Side-chain variants of an antibody against a clostridial acetyltransferase

The starting design was an antibody Fv that sat against a patch of helices, strands and loops on a GNAT family acetyltransferase from Clostridia. All structures and binding changes described here came from computational prediction, and none was checked by experiment. Residues are numbered sequentially along each chain, without an antibody numbering scheme.

Target, possibly one domain of the protein: MIDIKDVMPISFLKKEPFTGSYQGMRYRMEKSEIPLAENSEEKKIVLKICIWPQPFCFDKTDETKKTWETFEFSPEGLTQAVNWLNIKYKDEKERWTRD

Starting design: VH: EVQLVESGGGLVKPGGSLRLSCAASGFNFELYEMHWVRQTPEKRLEWVATIYPFLGNTYFPDSVKGRFTISRDNAKNSLYLQMNSLRAEDTAVYYCARKLGDYFSLNDDIMEVWGQGTTVTVSS VL: DIVMTQTPLSLSVTPGQPASISCKSSQRLLDDLGDNYLNWYLQKPGQSPQLLIYYGSDRASGVPDRFSGSGSGTDFTLKISRVEAEDVGVYYCMQTIQFPFTFGGGTKVEIK

Predicted starting complex, target first:
């Protein structure tokens, strides 16, 4: 399974996205903005996660194959994101297997 | 007490190599990102390298990229800087430094704890 | 690369008087989280640098409250409300908003 130590820390994610993989599941972690409330011009910062199946990188993967989720931009939110990655890996295992 | 002690400095000719060590004590070394910063004879401070914990991703300024390598040995609580193809402008006091807060904190690349430094002189 | 410019290059202060040091960056150091990625260090004679201020205004552990940081974006100031003999040394600002991390050229503080 993916451990919290297998990803870059929040201090890194403040500056750059991180891309990793686990047995056919690829994932990208990044700082992002969402509206604080519907139709609000105020924004809040979140940890945004994308997962998709191998073999292509983020930019070459069809958008319909990507699943997105958001978490609090914090060490706790990063822990929750890793737990979510492991759940998605287990629950959708056929998705990550190729040929 | 938290302590960082550099060693391995010395006199080396241009084109030579040198390996610096930083011995860490008083904290859980494996949880911390670590840095090297050098101080030139003109007293300018220059960031030289960063290594993140666990995955161990490394970062360098263009001035040393490709010539310097940063590494760590968590079992020995030690940080290393391998310096190859040394130039006269690499002459400096080299400090190792520890980030404020560990991997699980929100703090940025804030260098809180510094060693006493080790002197590298690159001269013919 | 972000250029950090400190002024003055040196200053001589009567004990007990205030001192003020300016640091200007060539790019904004304020991120979208509202943090200013500007740190201040003091290097006393014969010692390694020590952290005084981080995030522009947060005082590091053990640093006396006579040290204060202010400013935002590109213009930052370190103030010493009453300079003491142990405050002599070279003060450096540093940005960590992006690689490569860069320092100011330093400001030497002396007692006259």
């Amino acid at each position: 399974m993916i451990d919290i130590k297998d990803v870059m820390p929040i201090s890194f994610l403040k500056k750059e996205p991180f891309t990793g993989s686990y047995q056919g599941m690829r994932y990208r972690m990044e700082k992002s903005e969402i509206p604080l409330a519907e139709n609000s011009e105020e924004k809040k910062i979140v940890l945004k996660i994308c997962i998709w199946p191998q073999p292509f990188c983020f930019d070459k993967t069809d958008e319909t194959k990507k699943t997105w989720e958001t978490f609090e931009f914090s060490p706790e939110g990063l822990t929750q994101a890793v737990n979510w990655l492991n759940i998605k890996y287990k629950d959708e295992k056929e998705r990550w297997t190729r040929d | 007490e938290v302590q960082l002690v550099e060693s391995g400095g010395g006199l080396v000719k241009p084109g030579g190599s040198l390996r610096l060590s930083c011995a860490a004590s008083g904290f859980n070394f494996e949880l911390y990102e670590m840095h090297w910063v050098r101080q030139t004879p003109e007293k300018r401070l220059e960031w030289v390298a960063t290594i993140y914990p666990f995955l161990g991703n490394t970062y360098f300024p263009d001035s040393v990229k490709g010539r310097f390598t940063i590494s760590r040995d968590n079992a020995k609580n030690s940080l290393y800087l391998q310096m190859n193809s040394l130039r006269a402008e690499d002459t400096a006091v080299y400090y190792c430094a520890r980030k404020l807060g560990d991997y699980f904190s929100l703090n940025d690349d804030i260098m809180e704890v510094w060693g006493q430094g080790t002197t590298v002189t690159v001269s013919s | 690369d972000i250029v950090m410019t400190q002024t003055p290059l040196s200053l001589s202060v009567t004990p007990g008087q205030p001192a003020s040091i300016s640091c200007k960056s060539s790019q904004r150091l304020l991120d979208d989280l509202g943090d200013n990625y500007l740190n201040w260090y003091l290097q006393k004679p014969g010692q390694s640098p020590q952290l005084l201020i981080y995030y522009g205004s947060d005082r590091a552990s053990g640093v006396p409250d006579r040290f204060s940081g202010s400013g935002s974006g590109t213009d930052f100031t370190l103030k010493i409300s009453r300079v003491e003999a142990e405050d002599v040394g070279v003060y450096y600002c540093m940005q960590t908003i992006q690689f490569p991390f860069t320092f100011g050229g330093g400001t030497k503080v002396e007692i006259k």

The heavy chain covered a largely hydrophobic stretch near the target's N-terminus. Heavy-chain Y52 lay against target M8, P9 and F12, while heavy-chain Y103 reached the nearby backbone. The other side of the site was rich in lysine: target K15 formed salt bridges with heavy-chain D108 and D109, target K14 with light-chain D35, and target K31 with light-chain D32. Each trial added a mutation to the best variant so far, the working design, and was compared with it.

Trial 1, heavy-chain N57K in CDR-H2, was predicted to improve binding. The asparagine had rested on target M8, whereas the lysine reached both M8 and F12, and heavy-chain Y59 gained a hydrogen bond to target E16. Lysine has a long hydrocarbon stem beneath its charge, which probably covered this greasy surface better. The mutation joined the working design.

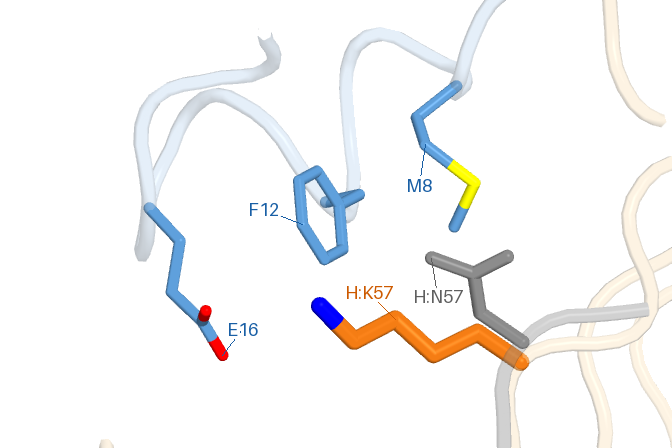
Heavy-chain N57K is shown with the old side chain in gray, the new one in orange, and target M8, F12 and E16 in blue. Only one of the repeated predictions is pictured each time, with dashes for its possible hydrogen bonds; some don't hold up in repeat predictions, and the text doesn't count them.

In trial 2, heavy-chain Y59Q in the same loop left predicted binding about the same. Glutamine kept the hydrogen bond to target E16, and light-chain F99 picked up a contact with target K15. An amide could apparently stand in for the tyrosine, but the working design kept Y59.

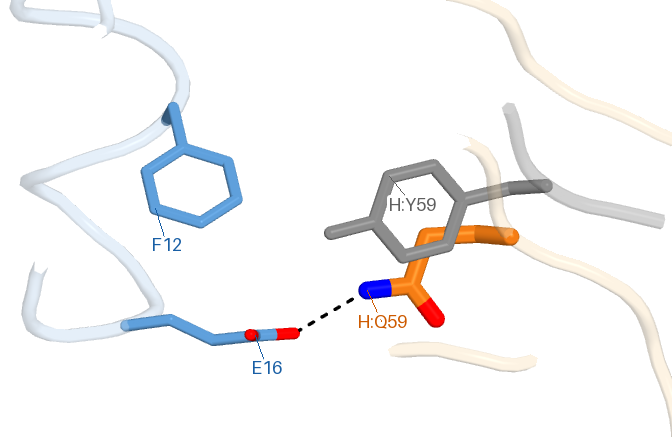
Heavy-chain Y59Q is shown beside target F12 and E16.

Trial 3, heavy-chain Y59L, came out level in the prediction and was set aside. Leucine gave up the bond to target E16 and found no lasting contact, while light-chain F99 again met target K15. In this background, the hydrogen bond seemed dispensable.

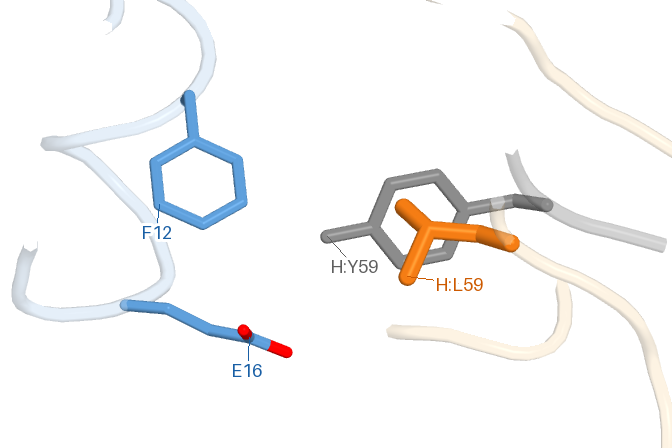
Heavy-chain Y59L appears with target F12 and E16.

Trial 4 moved to CDR-L2 with light-chain Y55R, and the predicted effect was neutral. The tyrosine's hydrogen bond to target K14 disappeared, arginine made no stable contact, and light-chain D32 stopped packing against target K31. A positive charge near a lysine might be expected to hurt, and the contacts did not explain why it was tolerated. Tyrosine stayed.

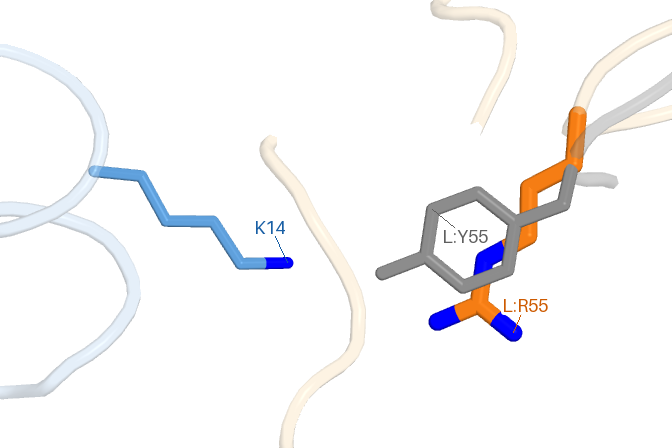
Light-chain Y55R is shown near target K14.

Light-chain D35V in CDR-L1, trial 5, made little difference to predicted binding and was not adopted. Despite its salt bridge in the starting design, the aspartate only grazed target K14 in the working design, so there may have been little to lose. Valine made no consistent contact, and light-chain F99 settled against target K15.

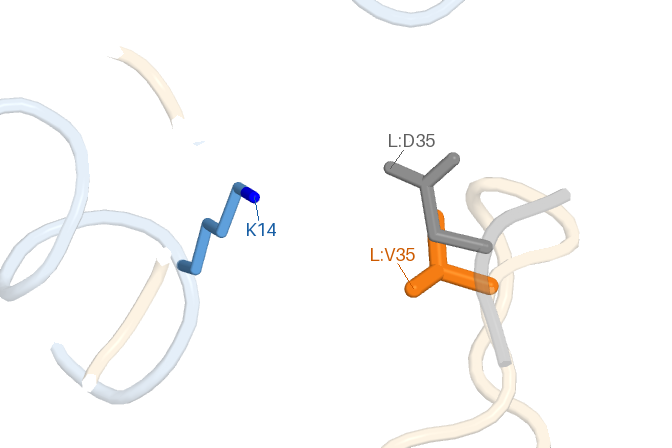
Light-chain D35V appears with target K14.

Trial 6, light-chain Y37F in the same loop, also tied with the working design in the prediction. Tyrosine had brushed target K14, and phenylalanine brushed both K14 and K15. Meanwhile, heavy-chain D108 switched its salt bridge from target K15 to K14, plausibly an even trade. The mutation was not kept.

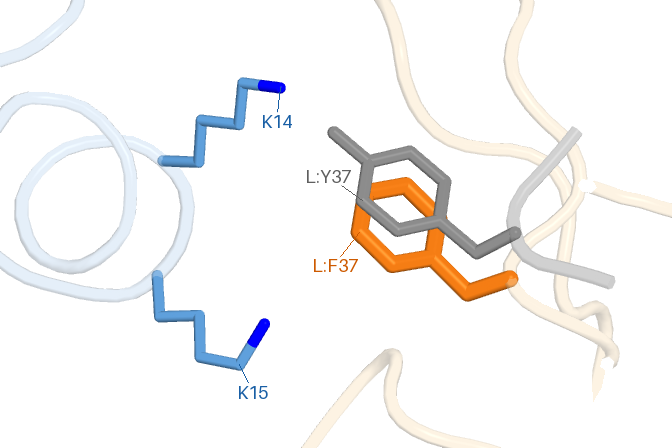
Light-chain Y37F is shown beside target K14 and K15.

Trial 7, heavy-chain Y52I in CDR-H2, was predicted to impair binding. The tyrosine had spanned target M8, P9 and F12, but isoleucine reached only M8, and heavy-chain Y59 lost its bond to target E16. Flat aromatic rings pack well against proline and phenylalanine, and a shorter, branched side chain probably could not cover the same surface. The tyrosine was retained.

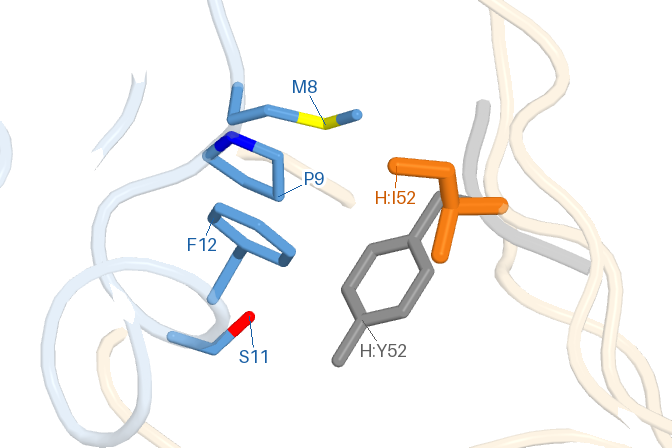
Heavy-chain Y52I appears with target M8, P9, S11 and F12.

In trial 8, heavy-chain F54E, also in CDR-H2, came out far behind in the prediction and was dropped. Phenylalanine had lain against target K5. Glutamate might look like a natural partner for that lysine, but the variant could not be placed reliably on the target, leaving no new contacts to interpret. One possibility is that the site needed a nonpolar face against the lysine's stem.

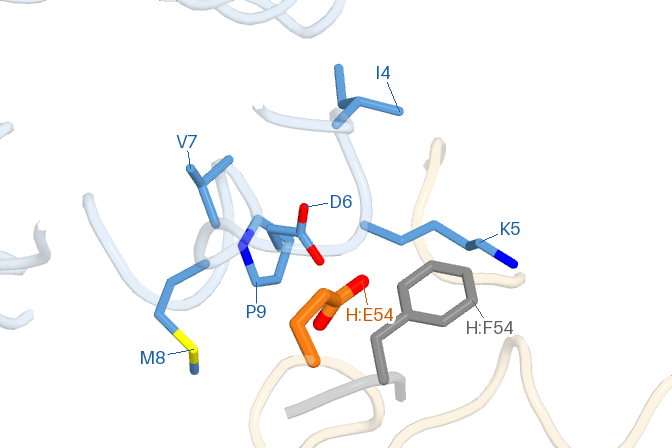
Heavy-chain F54E is shown with the target stretch from I4 to P9.

Trial 9 made heavy-chain E33Q in CDR-H1, and the predicted effect was positive. Glutamate had hydrogen-bonded to target S11, whereas glutamine held no persistent contact, and light-chain D32 lost its packing against target K31. Those losses did not explain the gain. Partly burying a charge is costly, so a neutral side chain of similar shape may have been easier to accommodate. The working design now carried heavy-chain E33Q/N57K.

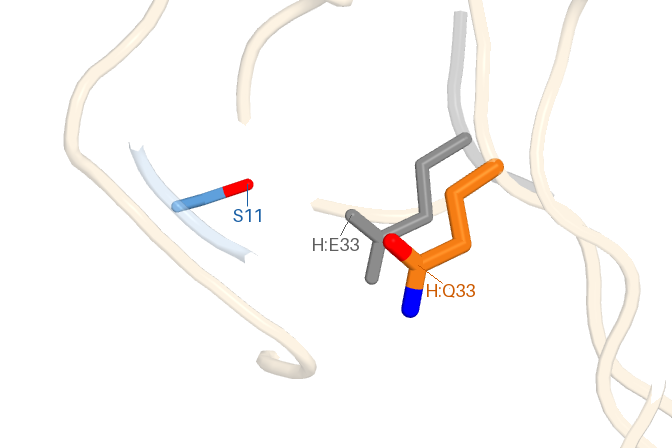
Heavy-chain E33Q appears beside target S11.

Trial 10 repeated heavy-chain Y59L on this new background, where it came out behind in the prediction. Leucine again lost the bond to target E16 without replacing it, and heavy-chain D108 also lost contact with target S11. The light-chain F99 contact gained in trial 3 was not gained here, which may partly explain why the same mutation fared differently. Tyrosine remained in place.

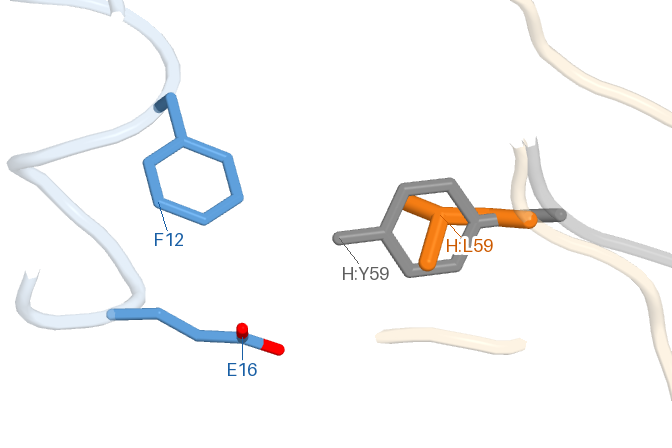
Heavy-chain Y59L is shown near target F12 and E16.

For trial 11, heavy-chain Y103D in CDR-H3, the predicted effect was strongly negative. Tyrosine had hydrogen-bonded to the backbone of target I4 and V7 while packing against M8 and P9. Aspartate kept none of this, and light-chain Y55 lost its bond to target K14. The short, charged side chain probably lacked both the reach and the nonpolar surface for the job, and it was discarded.

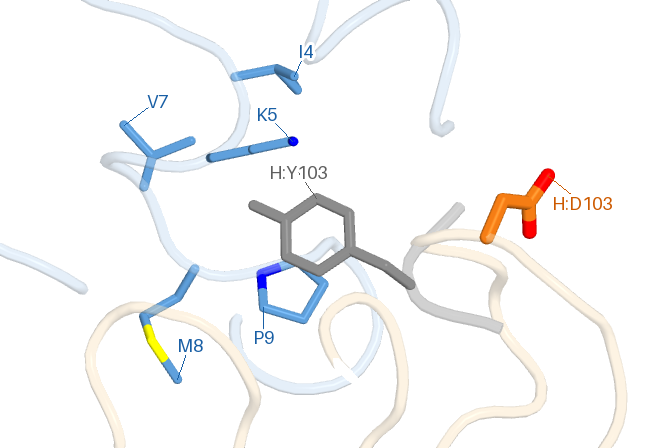
Heavy-chain Y103D appears with target I4, K5, V7, M8 and P9.

Trial 12, heavy-chain D108G in the same loop, came out ahead in the prediction. By this stage the aspartate rested against target S11, without its original salt bridge to target K15. Glycine only skimmed target K14, so new contacts offered little explanation. Removing an unpaired charge or freeing the loop's backbone may have helped. The mutation entered the working design.

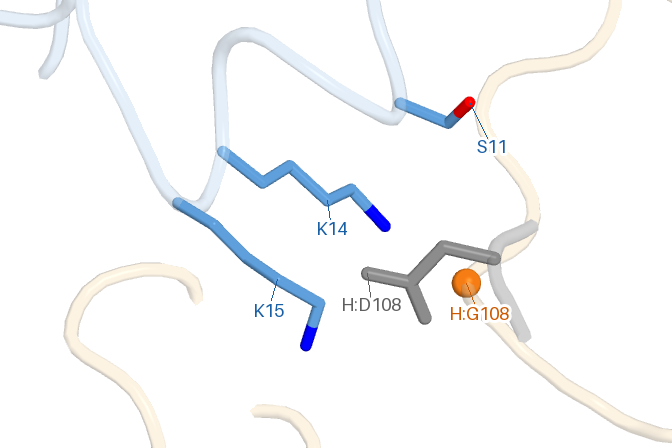
Heavy-chain D108G is shown with target S11, K14 and K15.

In trial 13, heavy-chain L100Q in CDR-H3 had essentially no predicted effect. Neither side chain engaged the target in a sustained way, which probably explains why a switch from nonpolar to polar mattered so little. Leucine stayed.

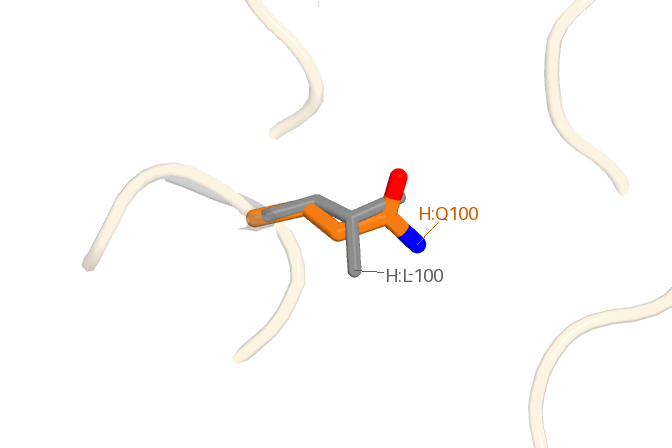
Heavy-chain L100Q is shown with no target residue close enough to draw.

Trial 14, light-chain D35T, was predicted to impair binding severely and was left out. The aspartate's faint contact with target K14 vanished, threonine formed no stable replacement, and heavy-chain L106 came away from target F73. These changes hardly accounted for so large an effect, since valine had been tolerated here. The working design had since shed two acidic residues, perhaps making this one more important near the target's lysines. However, both the replacement and the background differed, so the cause remained open.

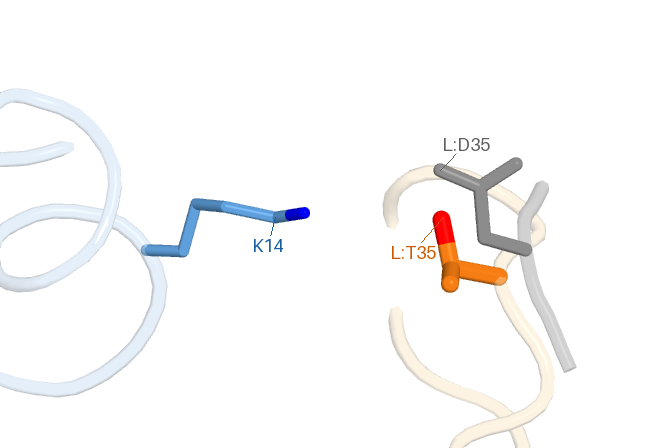
Light-chain D35T appears near target K14.

Trial 15, heavy-chain F104Y in CDR-H3, came out about even in the prediction. Phenylalanine had packed against target I4, while tyrosine made only glancing contact with target I4, K5 and P75. The added hydroxyl found no hydrogen-bond partner on the target, and the mutation was not carried forward.

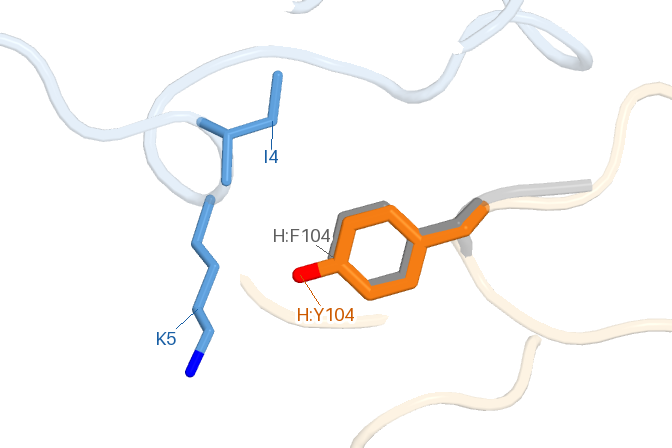
Heavy-chain F104Y is shown beside target I4 and K5.

The best design of the series carried heavy-chain E33Q/N57K/D108G with an unchanged light chain. It came out far ahead of the starting design in the prediction, with a confidently modelled interface.

Final design: VH: EVQLVESGGGLVKPGGSLRLSCAASGFNFELYQMHWVRQTPEKRLEWVATIYPFLGKTYFPDSVKGRFTISRDNAKNSLYLQMNSLRAEDTAVYYCARKLGDYFSLNGDIMEVWGQGTTVTVSS VL: DIVMTQTPLSLSVTPGQPASISCKSSQRLLDDLGDNYLNWYLQKPGQSPQLLIYYGSDRASGVPDRFSGSGSGTDFTLKISRVEAEDVGVYYCMQTIQFPFTFGGGTKVEIK

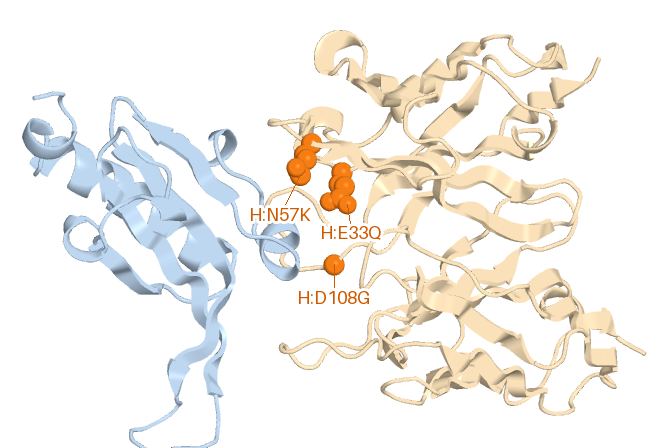
The whole final complex is shown with the target in pale blue, the binder in pale orange, and the side chains of heavy-chain E33Q/N57K/D108G as orange spheres.

Against this target, the predictions favored aromatic side chains along the N-terminal stretch: heavy-chain Y103 bonded to the backbone of target I4 and V7, heavy-chain F54 against target K5, and heavy-chain Y52 across target M8, P9 and F12. They also favored the long heavy-chain K57 over target M8 and F12 and, in the later background, a hydrogen-bond donor at heavy-chain 59 for target E16. Heavy-chain L55 and L106 and light-chain L33 supplied further nonpolar packing, though none was varied.

Around the target's lysines, the preference for charge depended on position. The best model paired heavy-chain E30 with target K5, heavy-chain D109 with target K15 and light-chain D32 with target K31, while light-chain Y37 and Y55 hydrogen-bonded to target K14. Near target S11, however, the predictions preferred glutamine at heavy-chain 33 and glycine at heavy-chain 108 to the original acids. They argued against acidic replacements for heavy-chain F54 or Y103, isoleucine at heavy-chain 52 and threonine at light-chain 35, and against assuming that a mutation tolerated in one background would stay harmless in the next.